Interviewer: What is the target?

Designer: A protease propeptide/inhibitor from budding yeasts of the Saccharomycetales, paired here with a helical minibinder of 89 residues.

Interviewer: The target sequence is: MSQPSKSSFIFRCKESTGDEELSKLKQDVVGKGGTITHEYTLFKGFAATLPEDSVTALEEHPHIEAVEKDQEVKIQ

The starting binder is: SALRRRIERLVARDEKALIEMIDRVIDRRRRERGEALDPSVTYELLDDIGALIREEGVEDNALIFRYLMEDRPELMRYVRERLREAAAQ

Structure prediction before any mutation:
């Protein structure tokens, strides 16, 4: 059985998001099979890898302001 | 606003100084990683730039973020251009 492909995404939360709510969101991401790869300090957000199917539900999460797919800069 | 003007006085007084700061951060990361760069590196660089602005006495991360992303979008364009050039080498 093949695994759905996982992609890296950057999650940015609303400025009003509390530390507790950010932590719960990261736990939810992990619970959906994601892995947190980086935690940002200038804004409330993180990078994570997870199946693209799981991302759609998270885009509507009340604390999320934006989700961006991580794009690679190819070596030419 | 008073906080925006404070940031501009401490950091953006000289556009050349901001560009030199960005260049130093990028060059450091290239030496440490030595490989292709991606969008997550862009936001990591933003964190580094934000840290330098905080050292100048502005301790409001949300204001710093808005300044860099909304008030000075040319800085992020410059960062992305530099990353593209680095990847072509």
């Amino acid at each position: 059985m093949s695994q759905p492909s996982k992609s890296s995404f950057i999650f940015r939360c609303k400025e009003s998001t509390g530390d507790e709510e950010l932590s719960k969101l990261k736990q939810d991401v992990v619970g959906k099979g994601g892995t947190i790869t980086h935690e940002y300090t200038l804004f409330k957000g993180f990078a994570a890898t997870l199946p693209e199917d799981s991302v759609t539900a998270l885009e509507e999460h009340p604390h999320i302001e934006a989700v961006e797919k991580d794009q690679e800069v190819k070596i030419q | 606003s008073a906080l925006r003007r404070r940031i501009e006085r401490l950091v953006a007084r000289d556009e050349k100084a901001l560009i030199e700061m960005i260049d130093r951060v990028i060059d450091r990361r290239r030496r440490e990683r030595g490989e292709a760069l991606d969008p997550s590196v862009t936001y990591e660089l933003l964190d580094d730039i934000g840290a330098l602005i905080r050292e100048e006495g502005v301790e409001d991360n949300a204001l710093i973020f808005r300044y860099l992303m909304e008030d000075r979008p040319e800085l992020m364009r410059y960062v992305r251009e530099r990353l593209r050039e680095a990847a072509a080498q």

Where do they meet?

Designer: The binder's second and third helices cover target strand residues I10, R12, H38 and E68, plus loop residues including E15, Y40 to F43, D70 and Q71. All structures and outcomes here are computed, not measured. Each mutant is built on and compared with the baseline, the best design so far.

Interviewer: Does the mutant with E44D and D47I gain or lose affinity?

Designer: It is predicted to lose a great deal. In the second helix, E44 rests against target H38, while D47 hydrogen-bonds to the backbone of target T41 and L42. Isoleucine cannot make those bonds, and no reliable pose emerges, but this pair cannot tell us which change is responsible.

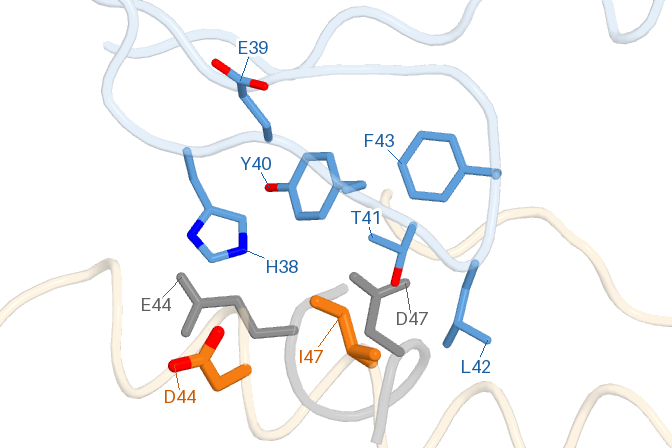
D47I and E44D near target H38 to F43, with old side chains gray, new ones orange and target residues blue. These views use one predicted model apiece and draw its polar contacts as dashes; a bond that most other predictions lack is treated as absent in the text.

Interviewer: Were the binder to carry P39K, how would it fare?

Designer: Likely on par with the baseline. Proline lies against target D70 and Q71. Lysine reaches target I10, forms a salt bridge with E68 and adds backbone hydrogen bonds, yet these bring no net predicted benefit.

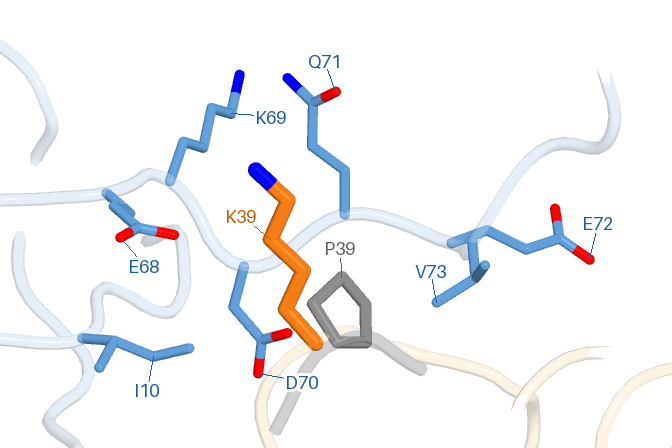
P39K beside target I10 and E68 to V73.

Interviewer: True or false: S40A weakens binding.

Designer: False; predicted binding barely shifts. Serine has a backbone hydrogen bond to target D70, whereas alanine only grazes I10, Y40 and D70. That bond seems dispensable.

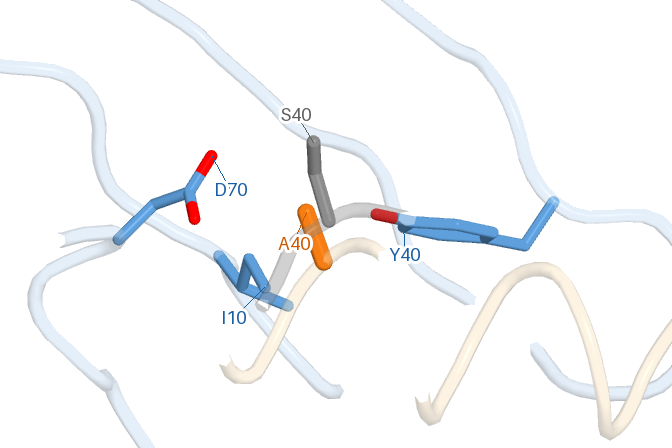
S40A with target I10, Y40 and D70.

Interviewer: Is S40D with F65R better, worse or a tie?

Designer: Far worse in the prediction, with no dependable pose. Aspartate may repel target D70. In the third helix, arginine replaces a ring lying on target R12, L42 and F43, bringing positive charge toward R12. Either could be at fault.

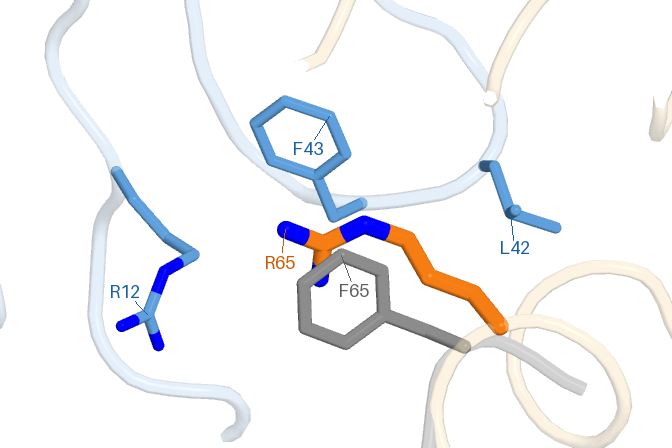
F65R laid onto the earlier design's pose, with target R12, L42 and F43.

Interviewer: Is D47N harmful or helpful?

Designer: Very harmful, by the prediction, and the binder's placement becomes uncertain. Asparagine is nearly aspartate's size, but it is neutral and swaps an acceptor oxygen for a donor group. I infer that the backbone NH groups of target T41 and L42 want a carboxylate.

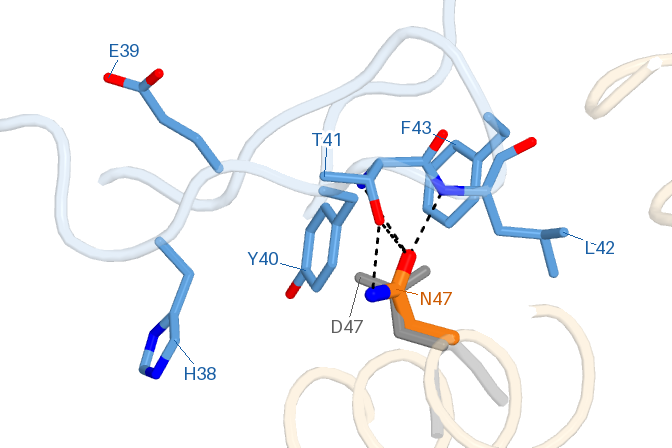
D47N beside target H38 to F43, including T41 and L42.

Interviewer: Does F65V gain or lose affinity?

Designer: It is expected to lose, and no convincing complex forms. Valine is hydrophobic too, but probably too short to cover target R12, L42 and F43 as the ring does.

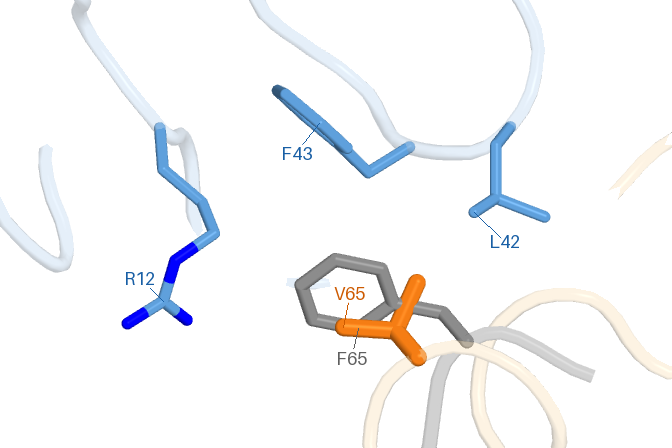
F65V with target R12, L42 and F43.

Interviewer: How would E44I fare?

Designer: Likely level with the baseline. Isoleucine leans on target H38 just as glutamate does, so that contact apparently needs no charge.

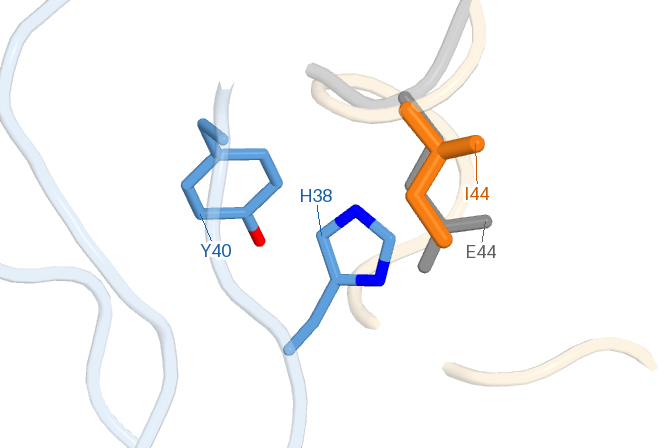
E44I with target H38 and Y40.

Interviewer: True or false: L46I weakens binding.

Designer: True, as modelled. This second-helix leucine touches target L42, and with isoleucine the pose is uncertain. Branching closer to the backbone may spoil the fit or strain the helix.

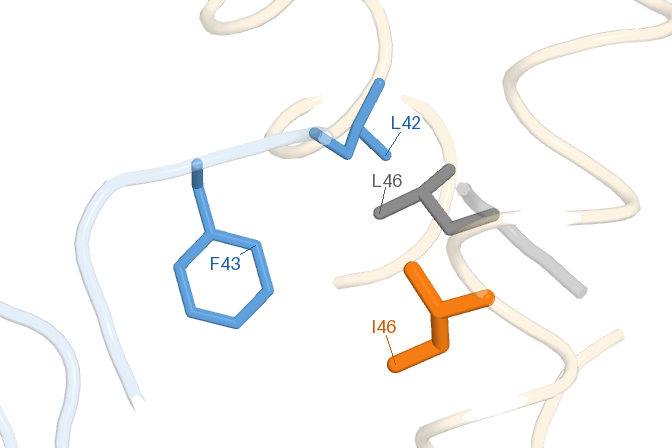
L46I with target L42 and F43.

Interviewer: Better, worse or a tie for D38L with P39L?

Designer: Better, as computed, and this becomes the baseline. At the start of the second helix, D38 sits near the like charge of target D70. L38 removes that charge, lies against Q71 and makes backbone hydrogen bonds with D70 and Q71. L39 extends to target I10 and E68, and its backbone also bonds to D70. Less repulsion and closer packing are both plausible, so neither change gets sole credit.

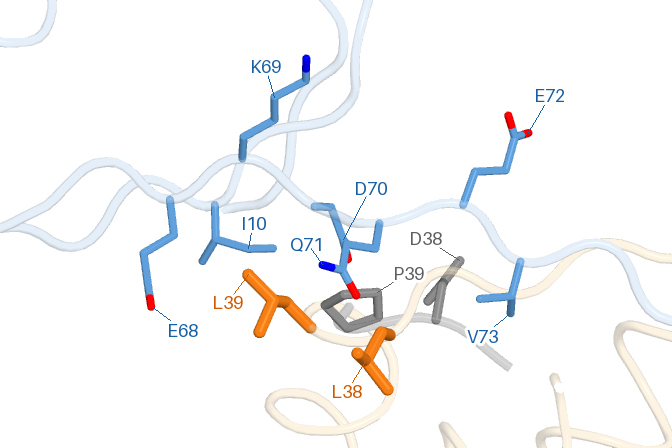
P39L and D38L with target I10 and E68 to V73.

Interviewer: Is Y43A harmful or helpful?

Designer: Severely harmful, the prediction suggests. This second-helix tyrosine nestles against target I10, Y40 and F43 and hydrogen-bonds to E68. Alanine presumably leaves that hydrophobic patch unfilled, and no credible pose remains.

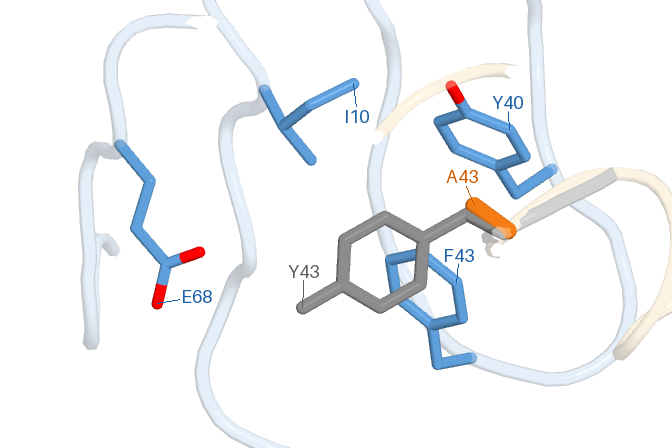
Y43A with target I10, Y40, F43 and E68.

Interviewer: Does D47W gain or lose affinity?

Designer: It loses heavily in the model, with no trustworthy placement. Tryptophan is bulky and has no carboxylate for the backbone of target T41 and L42, which fits the asparagine result.

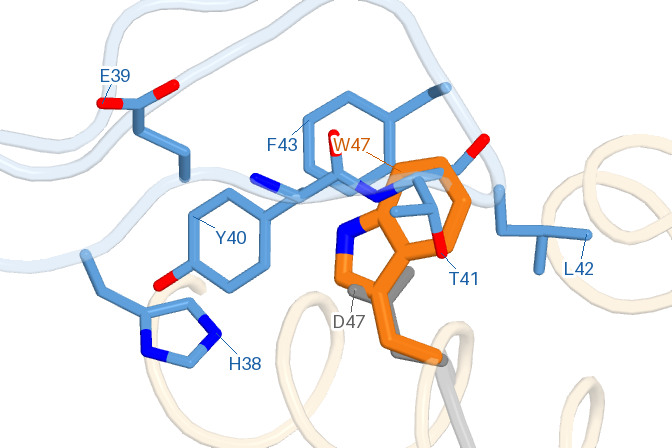
D47W laid onto the earlier design's pose, beside target H38 to F43.

Interviewer: How would E44D fare by itself?

Designer: Likely far better, and it is carried forward. Where glutamate touches target H38, the shorter aspartate hydrogen-bonds to target Y40, perhaps because its carboxylate is better placed. Binder R29 also bonds to Y40 and R33 meets target T37, although binder R30 and G34 let go of I75. This points to D47I as the trouble in the first mutant, though the baseline has since changed.

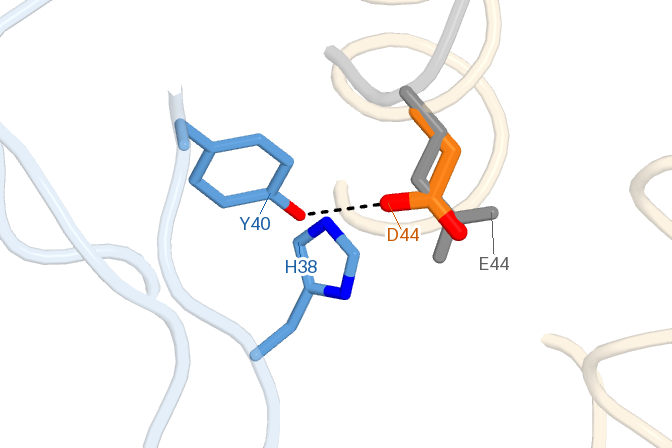
E44D with target H38 and Y40.

Interviewer: True or false: L83Y weakens binding.

Designer: True, according to the prediction. This fourth-helix leucine touches target V73. Tyrosine reaches I75 as well, but binder R80 loses V73 and R33 shifts from target T37 to H38. The larger ring may displace its neighbours.

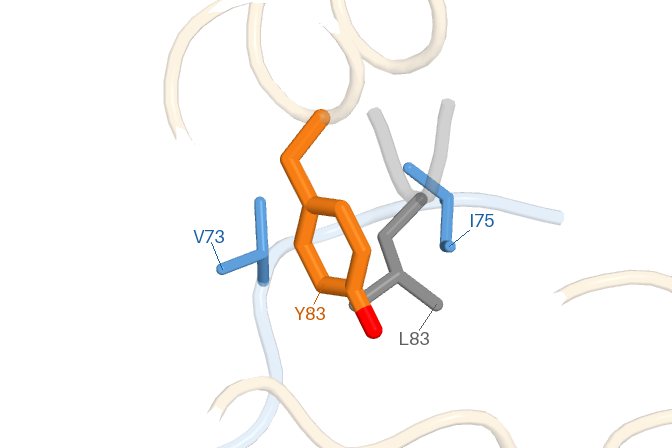
L83Y with target V73 and I75.

Interviewer: Better, worse or a tie for Y43W?

Designer: A predicted tie, so tyrosine stays. Tryptophan still covers target I10, Y40 and F43 but gives up the hydrogen bond to E68. Taken with alanine, that suggests aromatic bulk matters more than the hydroxyl.

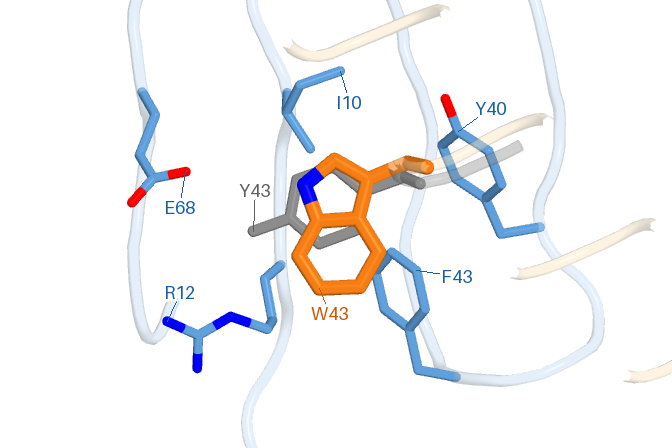
Y43W with target I10, R12, Y40, F43 and E68.

Interviewer: Is D44H with F65I harmful or helpful?

Designer: Very harmful, it appears from the model, which finds no firm pose. The mutant removes both the carboxylate bonded to target Y40 and the ring on R12, L42 and F43. The valine result makes F65I suspect, but D44H may contribute.

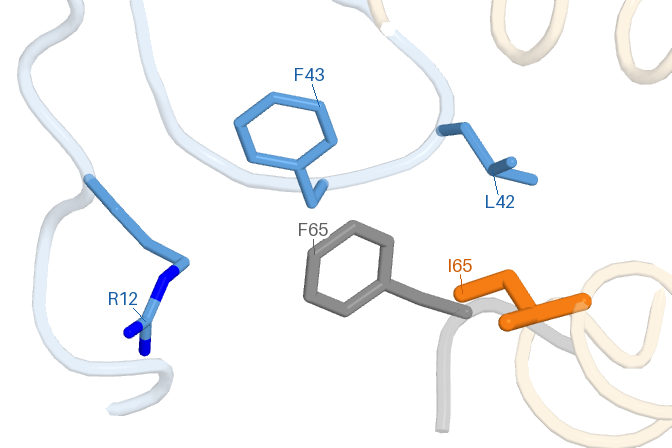
F65I with target R12, L42 and F43.

Interviewer: Does I19P gain or lose affinity?

Designer: It gains in the prediction and becomes the baseline. Neither residue at this first-helix position touches the target consistently. Elsewhere, binder R29 switches from target Y40 to T37, D44 adds contact with H38, and A62 leaves E15. Proline might reshape the helix, but the contacts don't explain the gain.

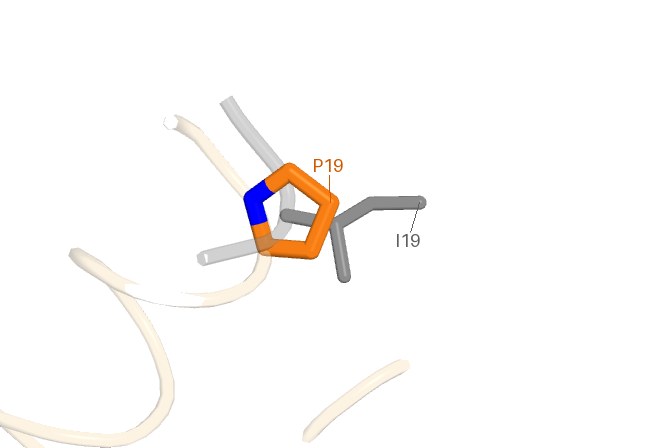
I19P, with no target residue close enough to be drawn.

Interviewer: How would G50L with R84Y fare?

Designer: Likely far worse. In the second helix, glycine only brushes target L42, while leucine presses on T41 and L42. In the fourth, tyrosine keeps arginine's contact with target I75. New contacts appear elsewhere, but binder D44 loses its bond to Y40, R29 its bond to T37, and N61 its contact with L42. Added bulk may shift the binder, though I can't say which change does it.

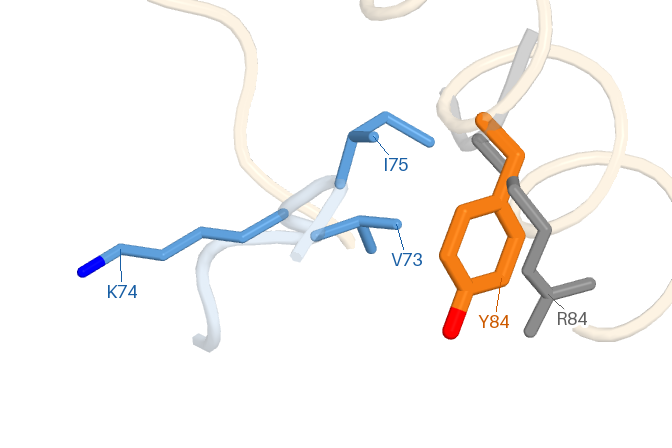
R84Y with target V73, K74 and I75.

Interviewer: True or false: R29Y with L37I weakens binding.

Designer: True, and the predicted drop is large. First-helix R29 hydrogen-bonds to target T37, whereas tyrosine merely skims H38. In the binder's loop, isoleucine keeps leucine's contacts with target D70 and Q71 but trades E72 for S8. Binder D44 also loses H38 and Y40, so that edge may loosen through either change.

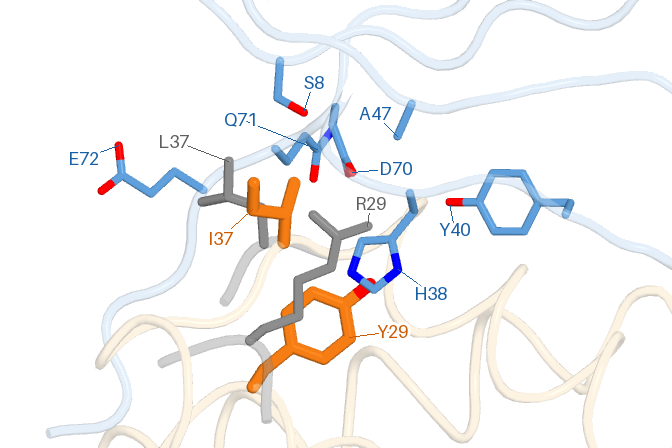
L37I and R29Y with target S8, H38, Y40, A47 and D70 to E72.

Interviewer: Better, worse or a tie for L39G?

Designer: Far worse, as computed. Glycine keeps the backbone bond to target D70 but loses the packing on E68 and D70. Binder L37 also leaves Q71, and L83 leaves V73. Proline, lysine and leucine all offer a side chain to pack here, and glycine's flexibility may also loosen the start of the helix.

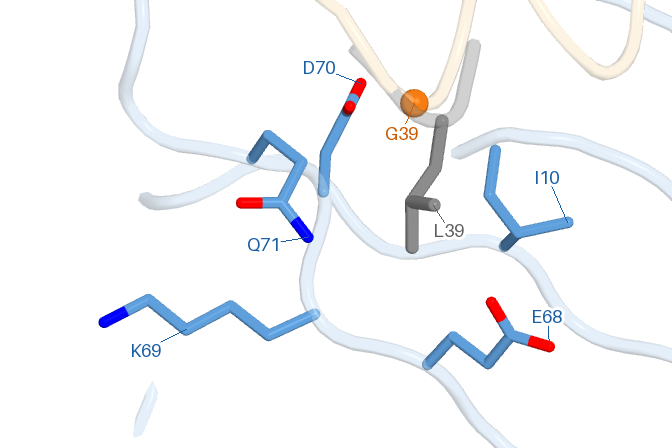
L39G with target I10 and E68 to Q71.

Interviewer: Which design is best overall?

Designer: The one carrying I19P, D38L, P39L and E44D. It is predicted to bind far better than the start, with a confidently modelled interface. Its sequence is: SALRRRIERLVARDEKALPEMIDRVIDRRRRERGEALLLSVTYDLLDDIGALIREEGVEDNALIFRYLMEDRPELMRYVRERLREAAAQ

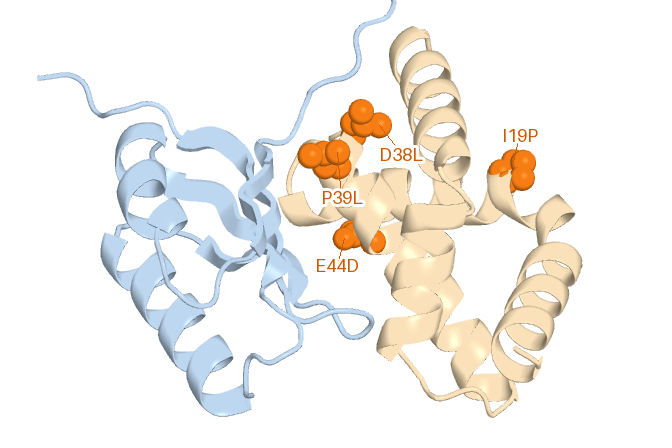
The final complex, with the target pale blue, the binder pale orange and side chains that differ from the start as orange spheres.

Interviewer: What does this target want from a binder?

Designer: The predictions favor an interface built around the target's Y40 to F43 loop. On the binder, that means aspartate at 47 for the loop's backbone, a large aromatic at 43 against I10, Y40 and F43, and phenylalanine at 65 over R12, L42 and F43. Aspartate at 44 is favored for reaching target Y40, and leucine over isoleucine at 46. Leucines at 38 and 39 together suit the acidic stretch around target D70, and proline at 19 helps for unclear reasons.

They argue against replacing binder D47, shrinking Y43 or F65, and putting glycine at 39 or tyrosine at 83. Extra contacts alone are a poor guide, since several mutants add them with no predicted gain.